The target is an HTH merR-type domain-containing protein from Lactobacillaceae.

Target sequence: MTTYKIGEVTKITHLSADTIRFYEKKDLCKIKRDSNGQRIFDENDLEWLYFIQQLKAVKMELNQIKEYGKLKRVGTKTLPQRIDFLYQHQAKLIAQQKNLAEIIKKMEEKIKKTKKKMT

Starting binder sequence: SEKSREEMLKFVQKILIKVLKGELTEKELKKLIYKAFKEFGPSNAPHLIFQLSGVVKDFYGISYAEAYRIVKKRYKEYKQ

Folding the sequences together gives this model.
Amino acid sequence: MTTYKIGEVTKITHLSADTIRFYEKKDLCKIKRDSNGQRIFDENDLEWLYFIQQLKAVKMELNQIKEYGKLKRVGTKTLPQRIDFLYQHQAKLIAQQKNLAEIIKKMEEKIKKTKKKMT
Amino acid sequence: SEKSREEMLKFVQKILIKVLKGELTEKELKKLIYKAFKEFGPSNAPHLIFQLSGVVKDFYGISYAEAYRIVKKRYKEYKQ
Repeated sequence: MTTYKIGEVTKITHLSADTIRFYEKKDLCKIKRDSNGQRIFDENDLEWLYFIQQLKAVKMELNQIKEYGKLKRVGTKTLPQRIDFLYQHQAKLIAQQKNLAEIIKKMEEKIKKTKKKMT
Repeated sequence: SEKSREEMLKFVQKILIKVLKGELTEKELKKLIYKAFKEFGPSNAPHLIFQLSGVVKDFYGISYAEAYRIVKKRYKEYKQ
């Protein structure tokens, strides 16, 4: 299996070394070390970093990503649980969208009232 | 550039969504991957290969490692 050093992984993933170290510190990933103490990544580690990036792109928190990842590693039999997890996250995003829409409405009314002072 | 990378990520995400919905044939997927190589490969090759490997993985139901090797090989062949 092909192995990579952290410098190669930053180029492949476009993650900073600090971000990768942070993920390790938060127990999102466990990275092997060589005899010199340097991090060694394999293609399974690259998959894990890809997966983390996909879930972050949909605004999942790190603890949610960790739990989703545990289910994904079990295999296809957890697909129903993973689908439900995604639906719950979507519902959270929809609720946040509704709150933002209300905030925008309040802003519009404040702008309208402020503009009337100019006339 | 960061703007080029953002465009690449949006393009690849659009492909991934179609794959997850079952909306692409193999021929259509290969065509979109080739387009991504042309558009984004010169400035983003390692990251593009990394991202497309997730798409290929989900399309064929193979391991990420196998998909990664496939996409790397295809990009190498494209450049020749």

Every structure and every effect on binding described here comes from computation, not experiment.

## Variant 1: P42K

P42K is likely a major setback. Binder P42, in helix 2, has no lasting contact with the target, yet with lysine the binder cannot be placed reliably. Contacts do not explain this, though proline's rigidity may help shape the helix. The starting design remains the reference, the best design so far.

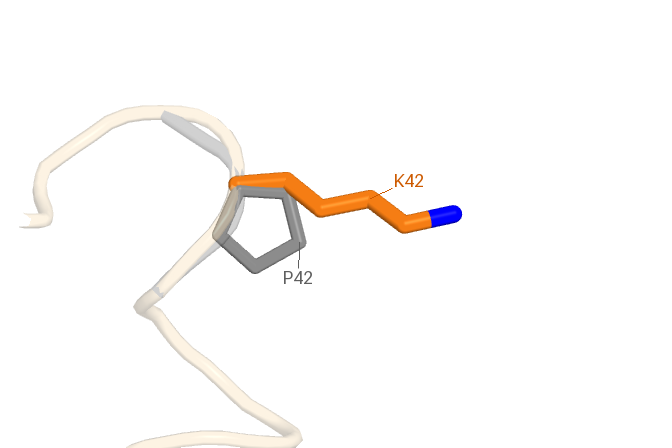
P42K overlaid on the reference pose, with the old side chain gray and the new one orange; target residues, blue in close-ups, are too distant to appear. Here and below, any dashes link polar atoms that lie close in one sampled model; the description keeps to bonds found in a majority of the models.

## Variant 2: F50Q

Bottom line on F50Q: much poorer predicted binding. Binder F50, in helix 2, nestles against target I12, T13, L46, L49 and Y50. With glutamine, no dependable binding mode emerges. A polar amide is presumably a poor replacement for an aromatic ring on this largely hydrophobic patch.

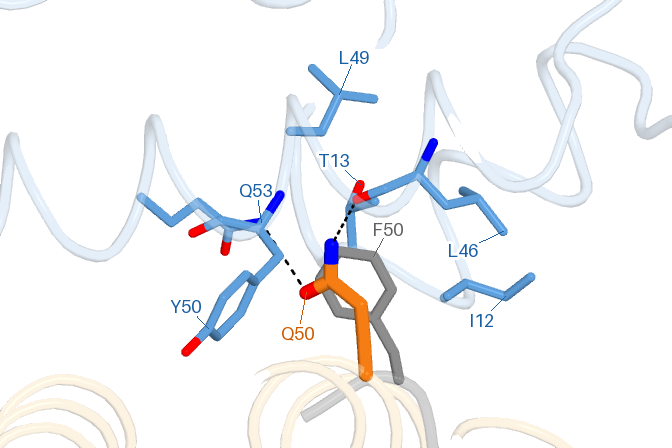
F50Q with target I12, T13, L46, L49 and Y50.

## Variant 3: I17L

The modelled interface after I17L is plausibly more stable. Neither side chain at this helix 1 position keeps a target contact, but binder P46 now meets target K11. The benefit may be indirect, perhaps because leucine suits a helix better than β-branched isoleucine. This variant becomes the reference.

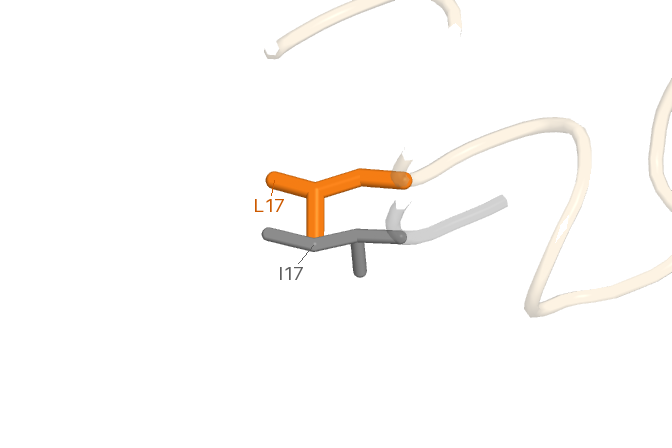
I17L, with no target residue near enough to draw.

## Variant 4: H47F and Q51Y

H47F with Q51Y is likely a severe setback. In the reference, binder H47 rests against target T13 and H14, while binder Q51 hydrogen-bonds to target Q53. Bulky aromatics at both helix 2 positions leave the pose uncertain. Crowding or lost polar pairing could be responsible, at either site.

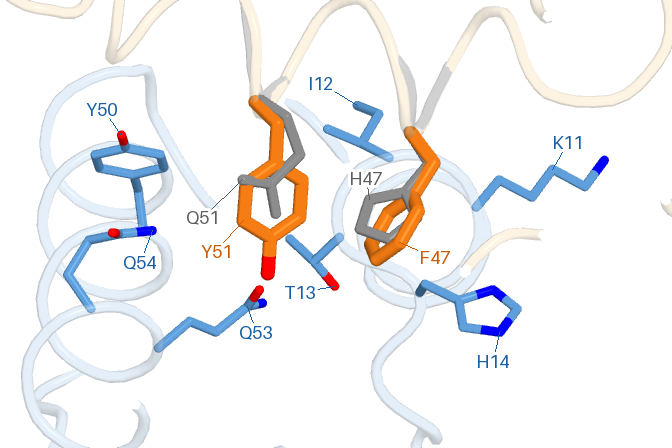
H47F and Q51Y overlaid on the reference pose, with target T13, H14 and Q53.

## Variant 5: Y64V and Y68L

Bottom line on Y64V with Y68L: far weaker binding is expected. From helix 3, binder Y64 covers target L46, E47 and Y50, and binder Y68 also leans on L46. The variant finds no convincing placement. Valine and leucine are hydrophobic, but together may lack the reach and breadth of the rings.

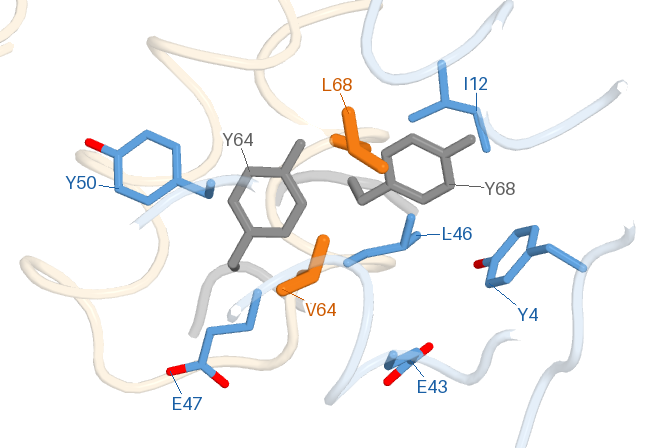
Y64V and Y68L with target L46, E47 and Y50.

## Variant 6: L16S

After L16S, the computed interface is plausibly less stable. Binder L16, in helix 1, only grazes target Y50 and Q54. Serine keeps no contact, and binder H47 slips off target T13. Leucine may therefore help support neighboring interface residues, so it stays.

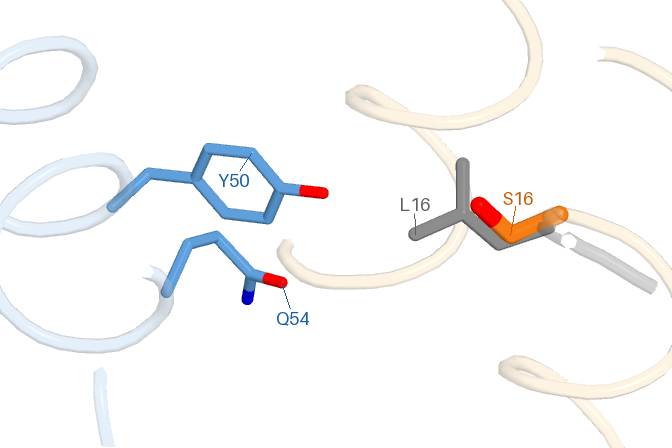
L16S with target Y50 and Q54.

## Variant 7: A65N

A65N is likely a large step backward. Binder A65, in helix 3, sits against target E43; with asparagine, the complex cannot be modelled with confidence. The larger, polar side chain may not fit this close approach, and it also favors helices less than alanine does.

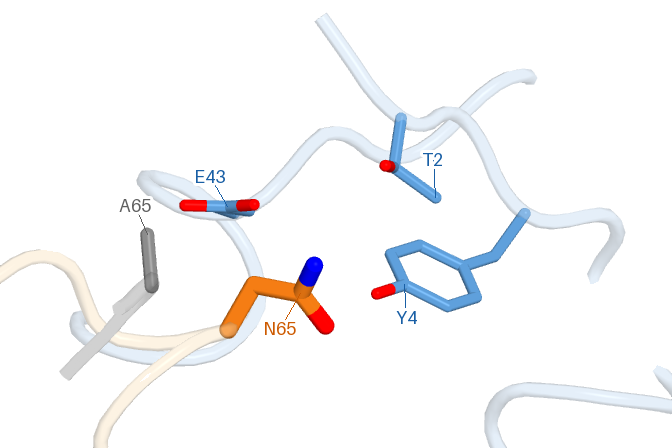
A65N with target T2, Y4 and E43.

## Variant 8: F50Y, G54A and K72L

Bottom line on F50Y, G54A and K72L: sharply reduced predicted binding. Binder F50 occupies the hydrophobic patch, while binder G54 (helix 2) and K72 (helix 3) merely brush target Y50 and Y4, respectively. The variant has no well-defined pose. Burying a hydroxyl or adding bulk at the glycine could be costly, but the effects cannot be separated.

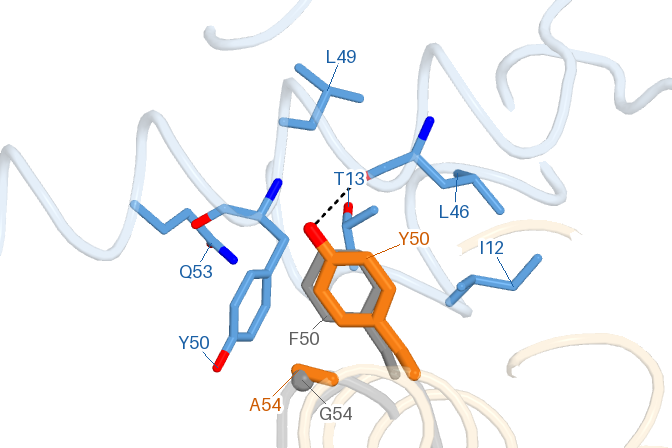
F50Y and G54A with target I12, T13, L46, L49 and Y50.

## Variant 9: R5Y, Q13N and H47Q

With R5Y, Q13N and H47Q, the predicted interface is plausibly more stable. In helix 1, binder Y5 keeps arginine's contact with target H14 but loses its hydrogen bond, and binder N13 skims target Q54 where glutamine had no lasting partner.

Binder Q47 still touches target H14, gives up histidine's contact with target T13, and hydrogen-bonds to the backbone of target K11. Binder P46 loses its contact with K11. The new bond and a ring beside H14 may both help, though neither is tested alone. All three substitutions enter the reference.

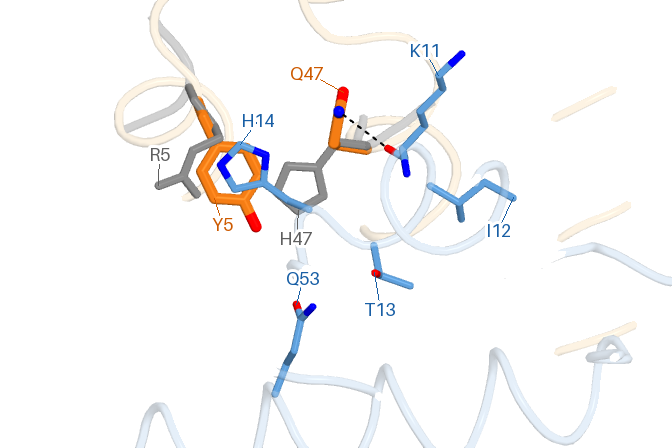
H47Q and R5Y with target K11, T13 and H14.

## Variant 10: L16Y and Y68D

L16Y with Y68D is likely a serious setback. Binder Y16 settles against target Q54, which leucine only grazed, and binder K57 gains contact with target E47. However, binder D68 trades tyrosine's contact with target L46 for a negative charge near target E43.

Binder R69 loses its salt bridge to E43, binder Y64 leaves target L46, and binder F50 leaves target L49. Charge repulsion and lost hydrophobic cover are reasonable suspects, although L16Y may contribute.

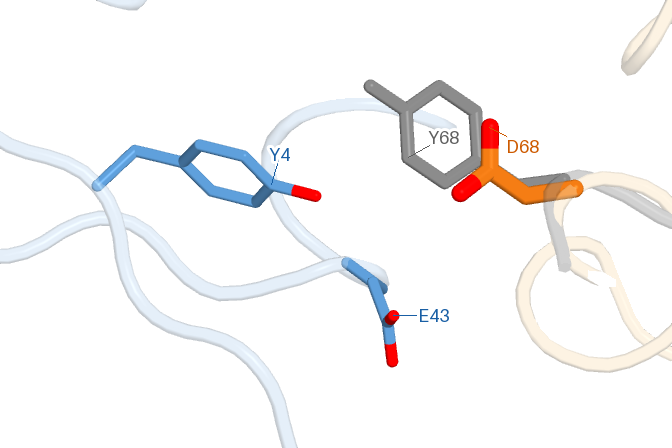
Y68D, with the old binder overlaid on the new pose, near target Y4 and E43.

## Variant 11: F50T, Y64W and Y68M

Bottom line on F50T, Y64W and Y68M: much poorer computed binding. All three original binder rings touch target L46, and replacing them leaves no credible docking arrangement. Threonine may underfill the patch, tryptophan may crowd it, and methionine lacks a flat face; their individual roles are unresolved.

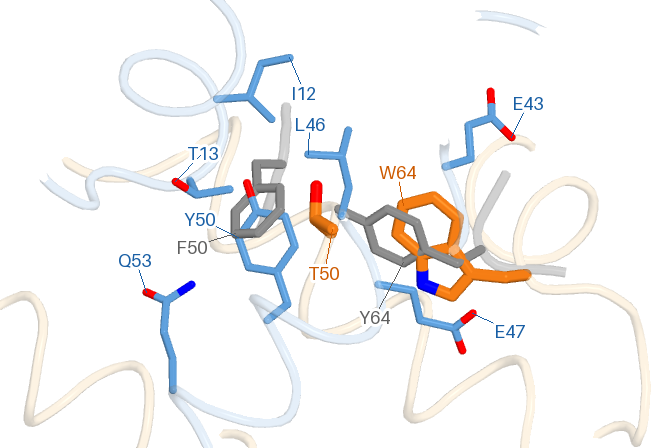
F50T and Y64W with target I12, T13, L46, E47 and Y50.

## Variant 12: Y5W, F50Y and G54D

After Y5W, F50Y and G54D, the modelled interface is plausibly far less stable. Binder Y5's contact with target H14 and binder F50's hydrophobic contacts give way to an unreliable pose. Aspartate also puts a charge where glycine lay close to target Y50. As in variant 8, F50Y and a larger residue 54 arrive together, so neither can be singled out.

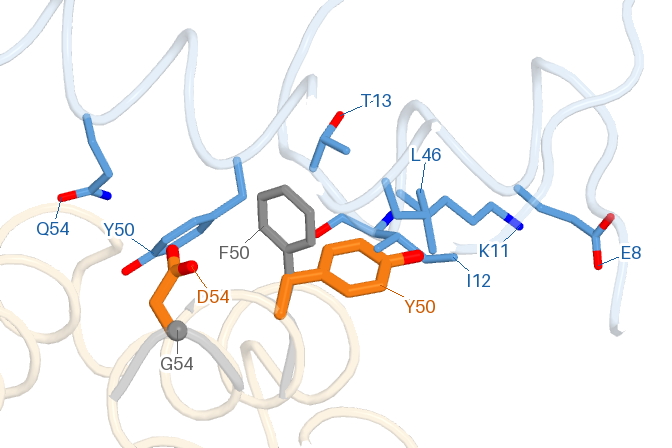
F50Y and G54D overlaid on the reference pose, with target I12, T13, L46 and Y50.

## Variant 13: F50P, G54M and A65K

Combining F50P, G54M and A65K is likely a major setback. The binder's position on the target becomes uncertain. Proline removes the central ring and may distort helix 2, while methionine and lysine add long chains where small residues approached target Y50 and E43. Any attraction between lysine and E43 appears insufficient to compensate.

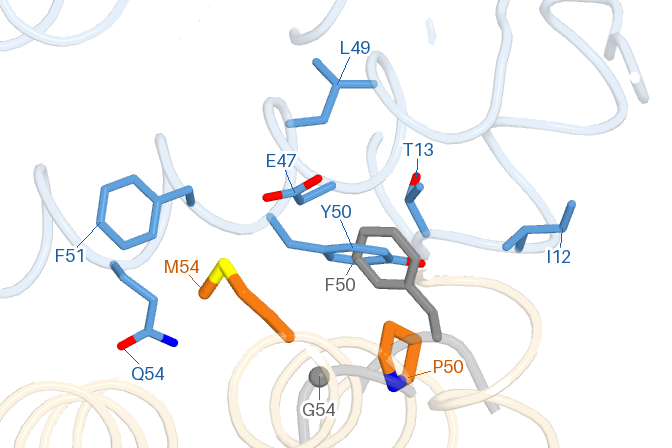
F50P and G54M with target I12, T13, L49 and Y50.

## Variant 14: F50P and Y64F

Bottom line on F50P with Y64F: far poorer binding is predicted. Both original binder residues touch target L46 and Y50, and the variant yields no trustworthy pose. Proline in a helix is the stronger chemical suspect, since Y64F removes only a hydroxyl, but this pairing cannot establish that.

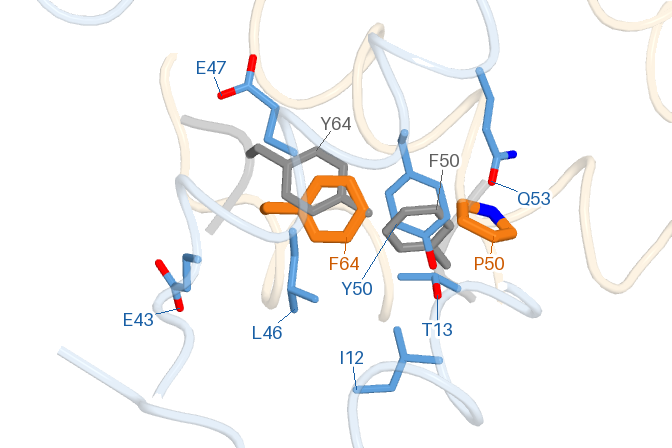
F50P and Y64F with target I12, T13, L46, E47 and Y50.

## Variant 15: K57A and Y64F

Following K57A and Y64F, the computed interface is plausibly more stable. Binder K57, in helix 2, had only a glancing contact with target E47, and alanine has none. Binder F64 retains tyrosine's contacts with target L46, E47 and Y50, while binder F50 loses target L49.

These contacts do not explain the gain, though alanine may stabilize the helix. Both substitutions join the reference.

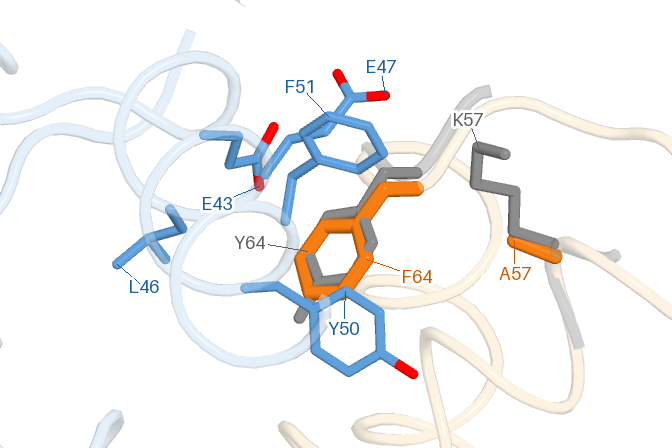
Y64F and K57A with target L46, E47 and Y50.

## Variant 16: F50L, G54S and K72I

F50L with G54S and K72I is likely a substantial setback. Binder F50 spans target I12, T13, L46 and Y50 in the reference, whereas the variant cannot be docked convincingly. Leucine may not reproduce the ring's shape, although changing binder G54 near target Y50, or binder K72 near target Y4, could also matter.

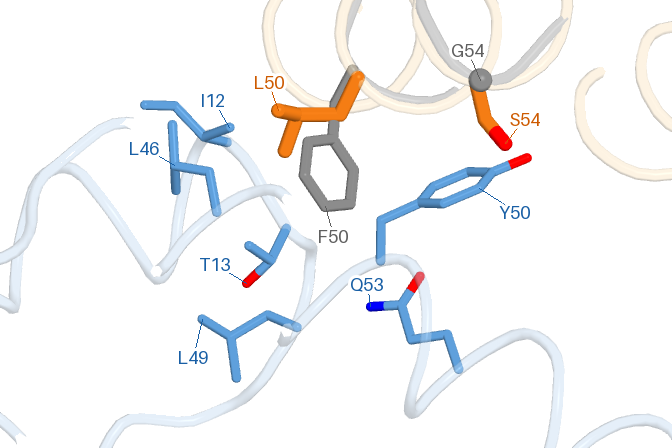
F50L and G54S overlaid on the reference pose, with target I12, T13, L46 and Y50.

## Variant 17: Y5Q and R69Y

Bottom line on Y5Q with R69Y: much weaker expected binding. Binder Q5 stays against target H14 and adds a hydrogen bond, and binder Q51 gains contact with target Y50. However, binder Y69, in helix 3, loses arginine's contact and salt bridge with target E43, and binder Q47 loses its bond to the target K11 backbone. These polar losses may outweigh the gains.

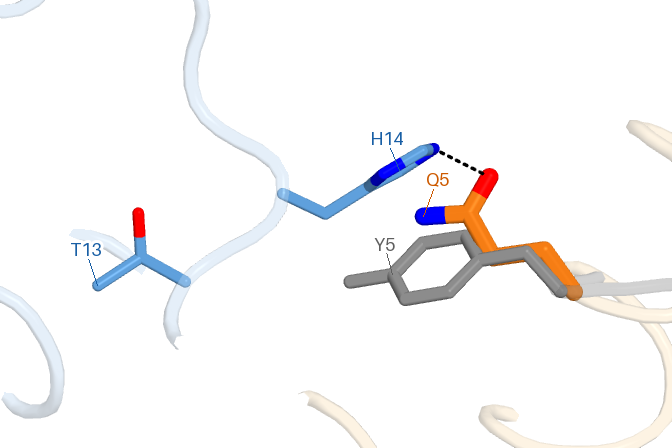
Y5Q with target T13 and H14.

## Variant 18: Y5K and N44D

With Y5K and N44D, the predicted interface is plausibly less stable. Binder K5 still lies against target H14, and binder residue 44, in helix 2, has no persistent contact before or after. Binder Q47 again loses its bond to target K11. Tyrosine at position 5 may help position that glutamine, although both variants suggesting this carry a second substitution.

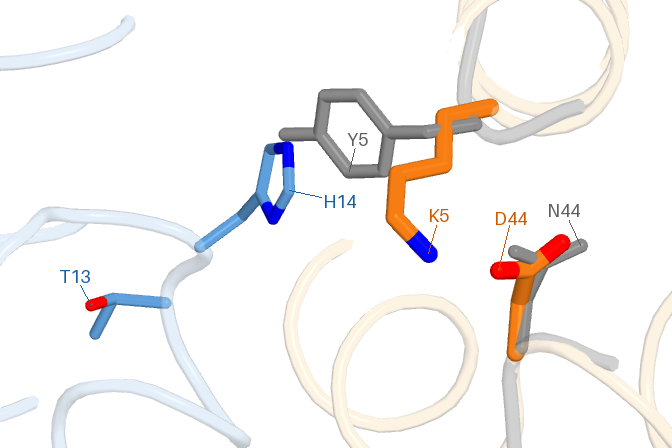
Y5K and N44D with target T13 and H14.

## Variant 19: F64Y

F64Y is likely a wash. Either binder ring covers target L46, E47 and Y50, and binder F50 regains target L49 with no clear predicted benefit. The hydroxyl seems unimportant, which suggests that K57A supplied the gain in variant 15. The reference keeps F64.

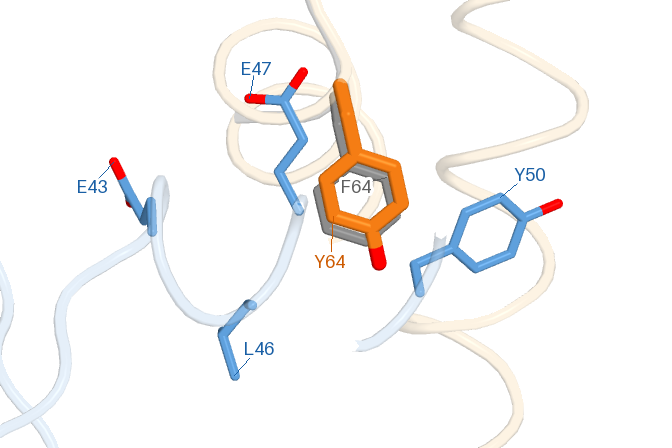
F64Y with target L46, E47 and Y50.

## The final design

The best design is variant 15, carrying R5Y, Q13N, I17L, H47Q, K57A and Y64F. Its predicted binding is far better than the starting design's, and its interface is modelled with confidence.

Final binder sequence: SEKSYEEMLKFVNKILLKVLKGELTEKELKKLIYKAFKEFGPSNAPQLIFQLSGVVADFYGISFAEAYRIVKKRYKEYKQ

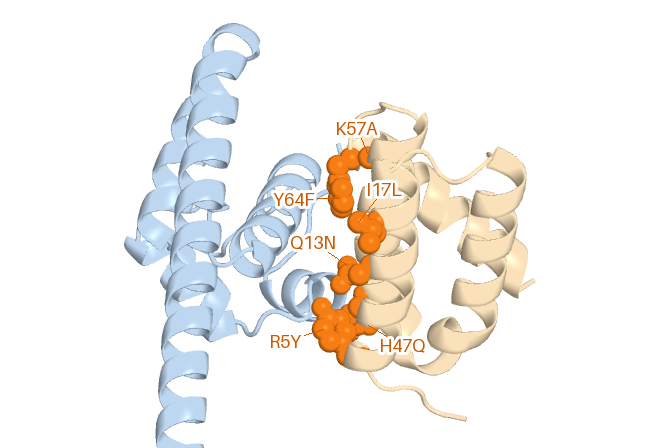
The final complex, with the target pale blue, the binder pale orange and the side chains that differ from the start as orange spheres.

## What the target wants

The predictions favor an aromatic cluster around target L46. Binder F50 covers target I12, T13, L46 and Y50, and every variant replacing it fares much worse, although only glutamine is tested alone. Binder position 64 accepts phenylalanine or tyrosine, and binder Y68 completes the cluster. Binder P46 adds a nonpolar contact with target I12.

Around this core, the models favor binder Y5 against target H14, binder Q47 bonded to the target K11 backbone, binder Q51 bonded to target Q53, and positively charged binder R69 paired with target E43. Away from direct contact, they favor P42, L16, L17 and probably A57 in the binder.

The predictions argue against shrinking the core rings, placing an acid near target E43, or putting proline at binder position 50. They also favor keeping binder G54 and A65 small, though the evidence for G54 comes only from variants that also replace F50.